Nanobody design against a DUF5666 domain-containing protein

The target is a DUF5666 domain-containing protein from Acetobacteraceae, or possibly one domain of it.

Target sequence: MNRRDNLALLPILAGLAATPAMAQRRGPHGGLLAGSAGHEVELVAETTNVRIYLIDHGRVAAPRAGDTARLAIQEGQANRTVNLAASGDAFVAALDTPIVAGARVVVSGRMPDGHTVQGRFVMP

Starting nanobody sequence: EVQLVESGGGLVQPGGSLRLSCTASGMIFNIILMGWYRQAPGNQRELAATIFSDGFPFYADSVKGRFTISRDKNTVYLQMNSLKPEDTAVYYCHLLRADGEDFGKLYWGQGTQVTVSS

Co-folded model of the target and the binder:
Amino acid sequence: MNRRDNLALLPILAGLAATPAMAQRRGPHGGLLAGSAGHEVELVAETTNVRIYLIDHGRVAAPRAGDTARLAIQEGQANRTVNLAASGDAFVAALDTPIVAGARVVVSGRMPDGHTVQGRFVMP
Amino acid sequence: EVQLVESGGGLVQPGGSLRLSCTASGMIFNIILMGWYRQAPGNQRELAATIFSDGFPFYADSVKGRFTISRDKNTVYLQMNSLKPEDTAVYYCHLLRADGEDFGKLYWGQGTQVTVSS
């Protein structure tokens, strides 16, 4: 059996378009990246906290002091919101419960240049 | 099917005011947010203002302090004061849905023209 032909199985297993087409872009901190060209947002979700990085033409842009960002999260049938405060180069918040895999997340925030940004994510 | 109907655009002098409204119709039980994008000729469409279902607003700096977004159930309003020529654009209502598998589904209105004459 020719092991080089296992590539035909990989396209089937990868679902061809399913995995790469469903795969979300990744940002410089390993999080999920969304948004329009030049004004993007990166979501980094950890067990007890969540961070949002603003990305201006590929570079991290620190939020202005006092700005907030907001997440809307759907987990199965339940919805919740999280407000994030500017802290250093990110918006941050603690999480009472982790954001589960498969959750759908929408973020809204404001770039330091004053443009607003929205991103939509599905948690892996 | 969800439909968004805008009204309130028009021609106004610099320093003037307009009030846009947008009503969503159809079977909508839950909404993440509603808001207004705008597109000037030759430019990309940009978000001007958005409001979450609980009333929390976000504004672009270019309109903050001059525009006020508000929402009453399925209708969103944009009060535009101290209008400037650079506010000239087609304003598009948008809605992000919160219903089950449609969470985050985006809907657009047809747009309403705002022209601030010099």

The site lies mostly on β-strands, where the target's arginines R70, R104, R110 and R120 accompany smaller residues such as A72, V106, S108 and G109. The starting nanobody sets CDR2 against the target's R70 and S108, CDR3 around its V106, and the framework along its G114 and T116. Numbering is sequential along each chain and follows no antibody scheme.

All structures and binding outcomes here come from computer models of the complex, and none is measured. Each variant edits the parent, the best design so far, which at first is the starting nanobody.

Variant 1. Q: What does F58→Y do in the binder's CDR2? A: Predicted binding is weaker, and the parent stays. F58 rests against the target's A69, R70, S108 and G109. Tyrosine adds only a hydroxyl, yet the variant cannot be placed reliably on the target. This spot may have little room for an extra polar group.

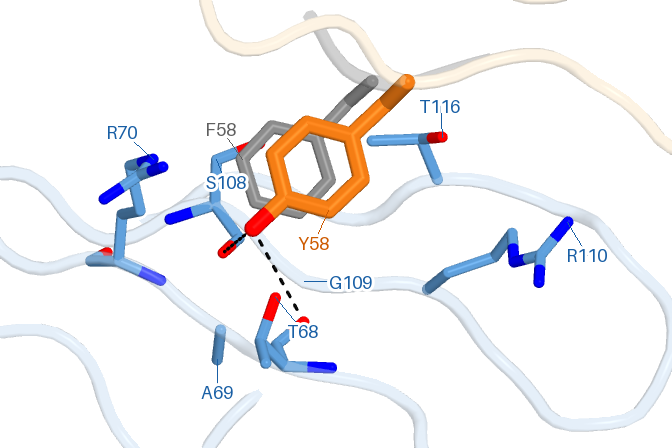
F58→Y, with the old side chain in gray, the new one in orange, and target residues including R70, S108 and G109 in blue. In every panel, a dashed line is a polar contact in that particular model; the text follows the consensus of the predictions, so the two can differ.

Variant 2. Q: How does F56→P in CDR2 fare? A: It weakens predicted binding and is dropped. The parent's ring lies against the target's R70, while the proline variant has no dependable modelled position. Proline removes the aromatic face and constrains the backbone, and either change could be responsible.

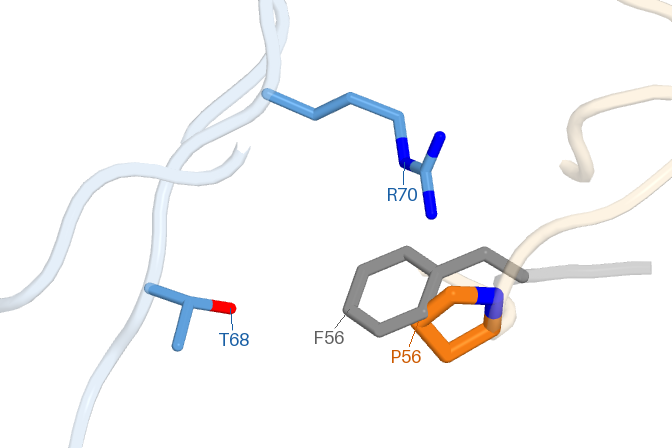
F56→P, laid onto the parent's pose, beside target T68 and R70.

Variant 3. Q: What follows from H94→R at the base of CDR3? A: Predicted binding is weaker, so histidine stays. H94 only grazes the target's Q118, and the arginine variant gives an uncertain complex. So slight a contact does not explain the loss, though added positive charge may suit this arginine-rich surface poorly.

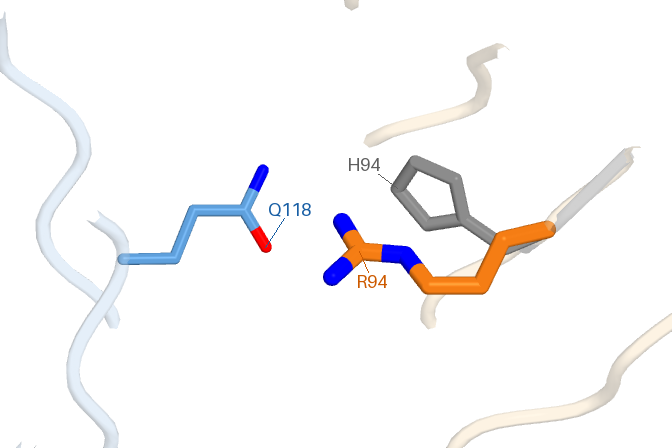
H94→R, laid onto the parent's pose, beside target Q118.

Variant 4. Q: What happens with F52→L in CDR2? A: The variant is predicted to bind more weakly and is set aside. F52 sits against the target's R70 and S108, and with leucine no trustworthy arrangement emerges. Leucine is also hydrophobic, which suggests that the flat shape of the ring matters.

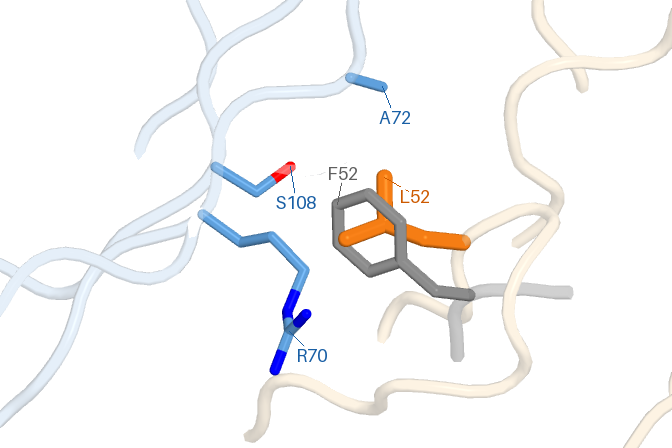
F52→L with target R70, A72 and S108.

Variant 5. Q: How does F58→T in CDR2 compare with the parent? A: Its predicted binding is weaker, and F58 remains. The model cannot say where the threonine would sit. A short, polar side chain probably cannot cover the patch that phenylalanine spans, from the target's A69 and R70 across to S108 and G109.

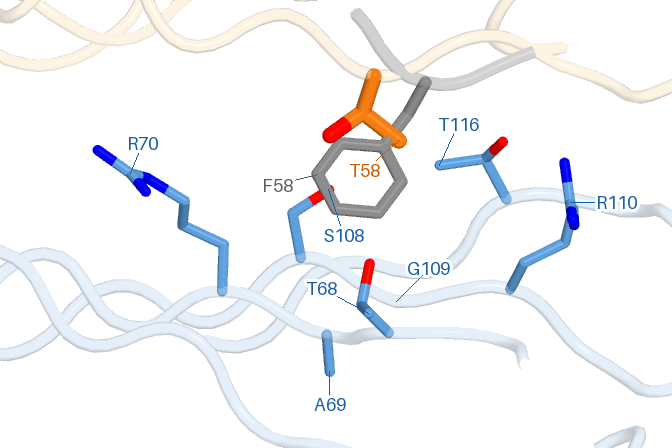
F58→T with target residues including A69, R70, S108 and G109.

Variant 6. Q: What is the effect of D54→L in CDR2? A: Predicted binding weakens, and the edit is discarded. D54 forms a salt bridge with the target's R70, which uncharged leucine cannot do. Losing that pairing is a likely cause, although the variant's structure is too uncertain to show it.

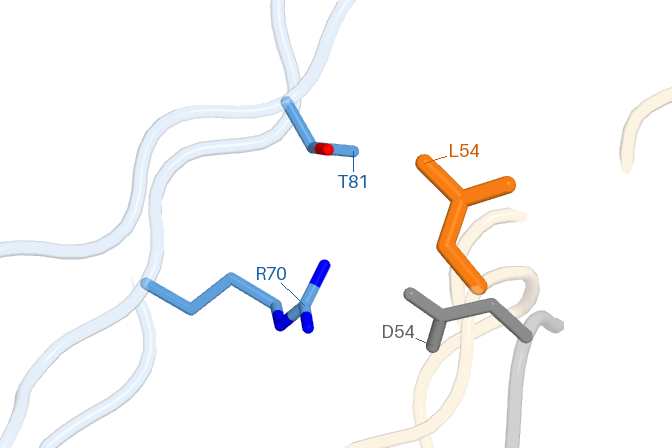
D54→L, laid onto the parent's pose, beside target R70 and T81.

Variant 7. Q: What does G100→D do in CDR3? A: Predicted binding is stronger, and this variant becomes the parent. Glycine makes a backbone hydrogen bond to the target's R104, whereas aspartate lies against that arginine and forms a salt bridge with it. The charge pairing plausibly helps, but other contacts shift too. The binder's D54 gains a hydrogen bond to target T81, and its F58 reaches target T116. Binder F103 trades target Q74 and V105 for V122, and binder A98 loses its backbone hydrogen bond to Q74.

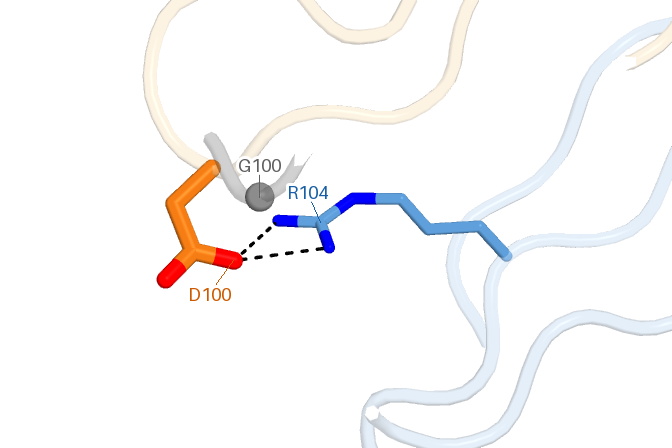
G100→D beside target R104, with the old binder laid onto the new pose.

Variant 8. Q: What comes of F58→R in CDR2? A: Binding is predicted to be weaker, so the parent is unchanged. F58 now covers the target's S108, G109, R110 and T116. The arginine variant finds no convincing placement, perhaps because it swaps a compact ring for a flexible positive side chain near R110.

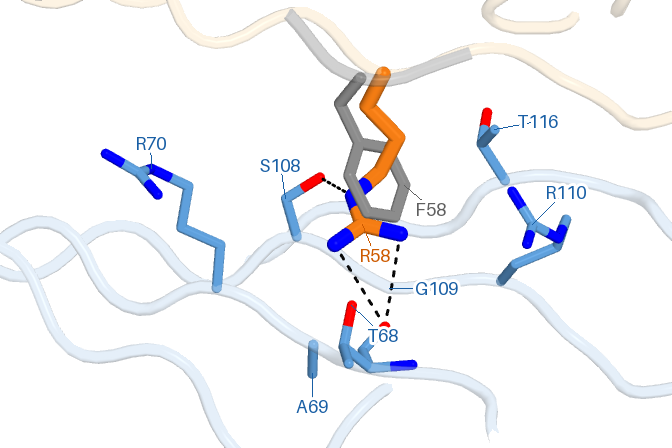
F58→R with target residues including S108, G109, R110 and T116.

Variant 9. Q: How does Y59→L in CDR2 fare? A: Predicted binding is about the same, and the parent keeps Y59. Tyrosine and leucine both hydrogen-bond to the target's R110 through the backbone. That contact needs no particular side chain, which probably explains the tolerance.

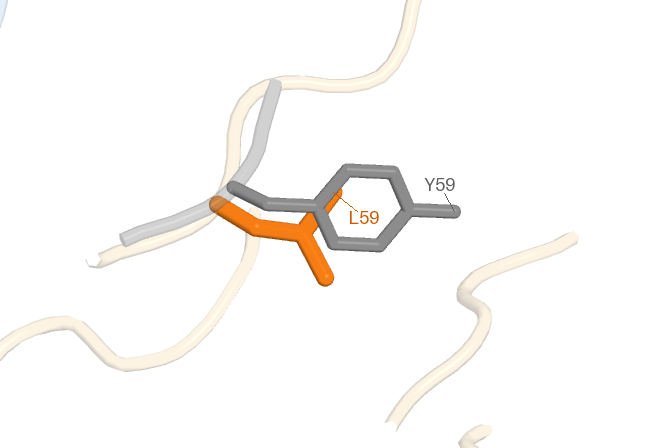
Y59→L, with no target residue close enough to be drawn.

Variant 10. Q: What happens with F56→Y in CDR2? A: It strengthens predicted binding and joins G100→D in the parent. Tyrosine lies against the target's R70 as phenylalanine does, preserving the aromatic face that proline lacks. Over in CDR3, the binder's D100 gains a backbone hydrogen bond to target R104. The new hydroxyl has no evident partner, so the local contacts do not explain the gain.

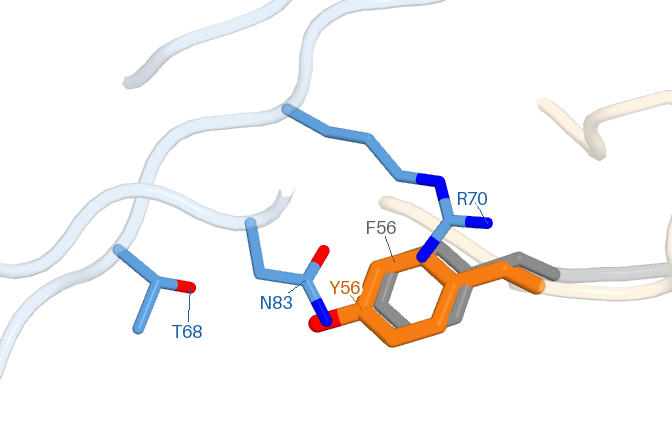
F56→Y with target T68, R70 and N83.

Variant 11. Q: What is the effect of F52→W in CDR2? A: Predicted binding is far weaker, and F52 stays. In this parent it fits against the target's R70, A72 and S108, but the tryptophan variant yields no reliable complex. Together with the leucine result, this suggests a space suited to a ring of phenylalanine's size.

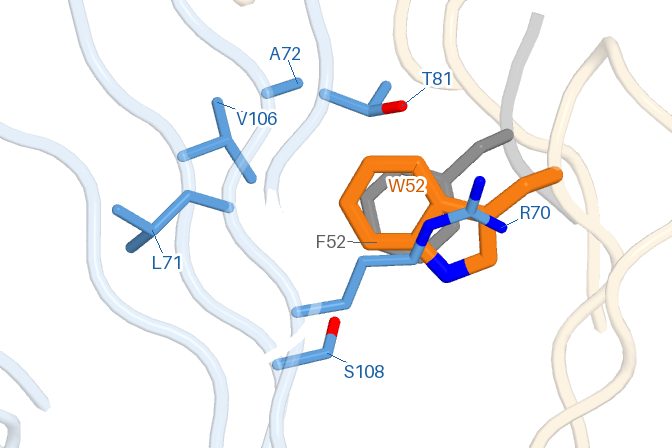
F52→W with target residues including R70, A72 and S108.

Variant 12. Q: How does F103→Y in CDR3 compare with the parent? A: It gives weaker predicted binding and is not kept. F103 nestles among the target's R104, V106, R120, F121 and V122. Of these, tyrosine keeps only V122, and it hydrogen-bonds to the backbone of target M22. The binder's D100 also stops packing against R104. The hydroxyl seems to draw the ring out of a well-fitting seat.

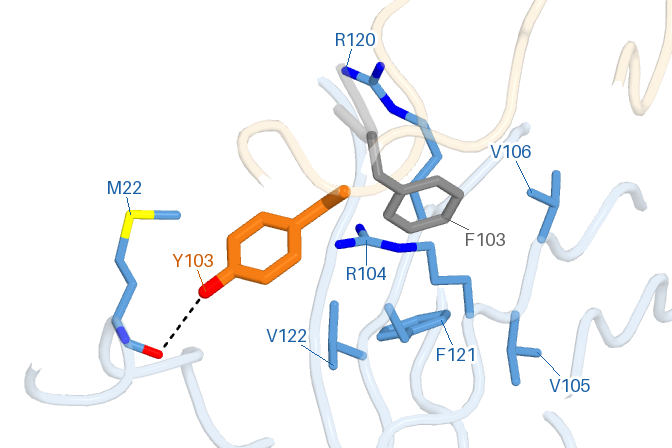
F103→Y with target residues including M22, R104, V106 and V122.

Variant 13. Q: What follows from F58→D in CDR2? A: Predicted binding becomes much weaker, and the edit is dropped. Aspartate forms a salt bridge with the target's R110 but gives up the ring's packing against S108, G109, R110 and T116. Elsewhere, binder L47 gains contact with target Q118 and binder F103 with target V105, while binder D100 loses its packing and backbone hydrogen bond with target R104. A charge pair apparently cannot replace the surface that phenylalanine covers.

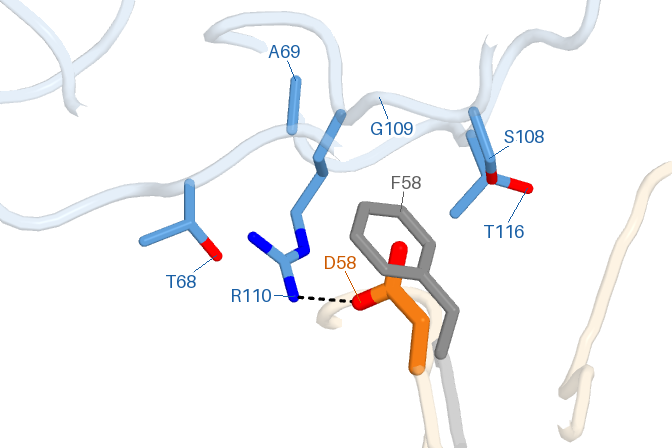
F58→D with target residues including S108, G109, R110 and T116.

Variant 14. Q: What does L106→Y do in the binder's CDR3? A: Predicted binding is weaker, so leucine stays. Both side chains lean on the target's R120, and tyrosine adds a hydrogen bond to target Q118. Meanwhile the binder's D100 loses its packing against target R104, so the larger ring may disturb the loop more than the new bond repays.

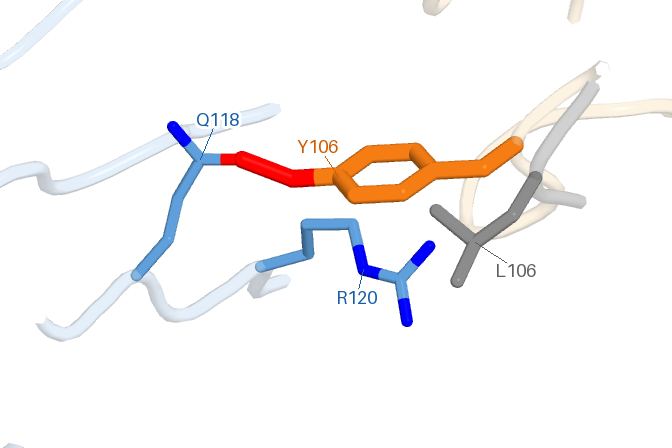
L106→Y with target Q118 and R120.

Variant 15. Q: What about L106→Q at the same position? A: The variant is predicted to bind far more weakly and is set aside. Glutamine still touches the target's R120. However, binder A98 loses contact with target Q74, and binder D100 loses both its packing and its salt bridge with target R104. As with tyrosine, the losses appear elsewhere in CDR3, suggesting that leucine helps position the loop.

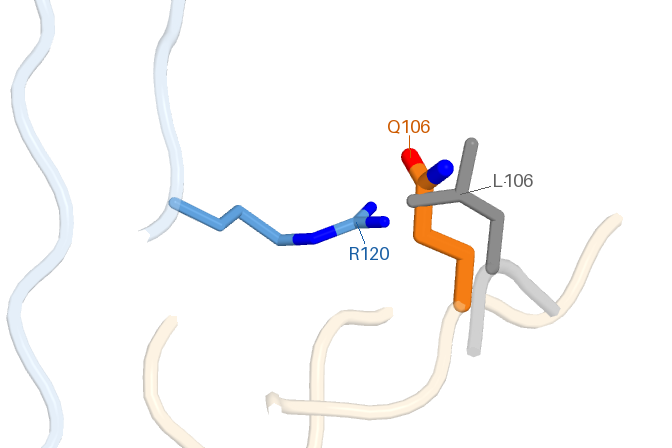
L106→Q with target R120.

Variant 16. Q: How does L96→T in CDR3 fare? A: Predicted binding is far stronger, and the variant becomes the parent. Leucine presses against the target's V106 and R120, whereas the smaller threonine hydrogen-bonds to R120. The binder's L33, L47 and F103 gain packing against target V106, Q118 and V105, respectively. Threonine may give the arginine a polar partner while letting neighbouring side chains settle closer. The gain comes even though binder D54 loses its hydrogen bond to target T81, and binder D100 its packing and salt bridge with target R104.

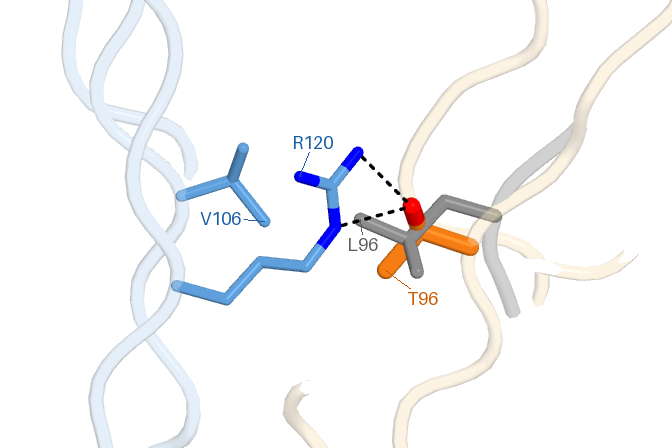
L96→T with target V106 and R120.

Variant 17. Q: What does F103→Y do now that CDR3 carries T96? A: Predicted binding is much weaker, and F103 stays. Tyrosine keeps the contacts with the target's R120, F121 and V122 and reaches Q24, but leaves R104, V105 and V106. In both parents, tyrosine gives up R104 and V106, which points to that packing as important.

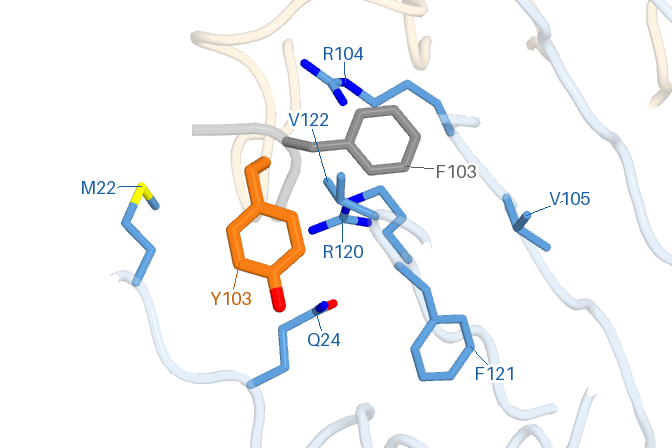
F103→Y with target residues including Q24, R120, F121 and V122.

Variant 18. Q: How does F52→W in CDR2 fare in the parent carrying T96? A: It makes predicted binding far weaker and is discarded. Tryptophan keeps phenylalanine's contacts with the target's R70 and A72 and extends to L71 and V106, while binder L33 loses its hold on V106. Binder E46 gains a hydrogen bond to target H115, and binder T96 gains packing against target R120. These contacts do not readily explain so large a loss, though the bulkier ring may crowd the interface.

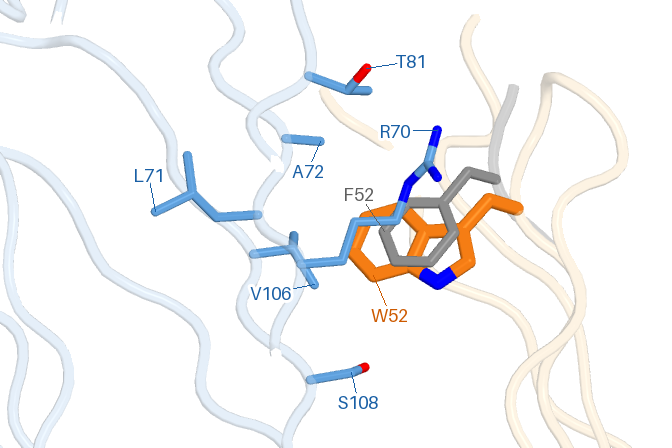
F52→W with target residues including R70, L71, A72 and V106.

The best design overall is variant 16, which carries F56→Y + L96→T + G100→D. Its predicted binding is far stronger than the starting nanobody's, and its interface is modelled with confidence.

Final nanobody sequence: EVQLVESGGGLVQPGGSLRLSCTASGMIFNIILMGWYRQAPGNQRELAATIFSDGYPFYADSVKGRFTISRDKNTVYLQMNSLKPEDTAVYYCHLTRADDEDFGKLYWGQGTQVTVSS

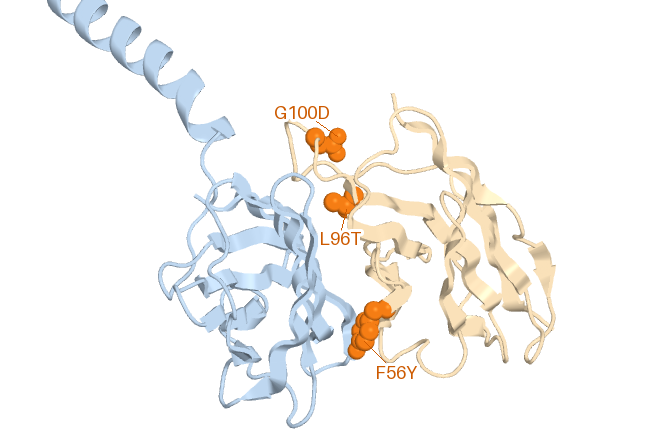
The whole final complex, with the target in pale blue, the binder in pale orange, and the side chains of F56→Y + L96→T + G100→D as orange spheres.

Against this target, the predictions favor phenylalanine at binder positions 52, 58 and 103. F52 meets the target's R70 and A72, F58 covers its S108 to R110 and T116, and F103 lies against its R104 to V106 and R120 to V122.

They also favor suitable partners for the target's arginines. R70 pairs with an acidic side chain at binder position 54 and an aromatic one at 56, preferably tyrosine. R120 suits a small polar residue at binder position 96, where threonine brings the largest predicted gain, and it also hydrogen-bonds to binder H94 and touches binder L106. Near target R104, aspartate is favored over glycine at binder position 100, although the final design holds that arginine without the salt bridge. The binder's framework contributes too, with L47 against target T116 and Q118 and D61 paired with target R64, but neither position is tested by an edit.

The predictions argue against resizing the three phenylalanines or making them polar, placing proline at 56 or arginine at 94, removing the charge at 54, and replacing the binder's L106 with tyrosine or glutamine. They also favor judging an edit across the whole interface, since a new hydrogen bond or salt bridge can come with lost packing and weaker predicted binding.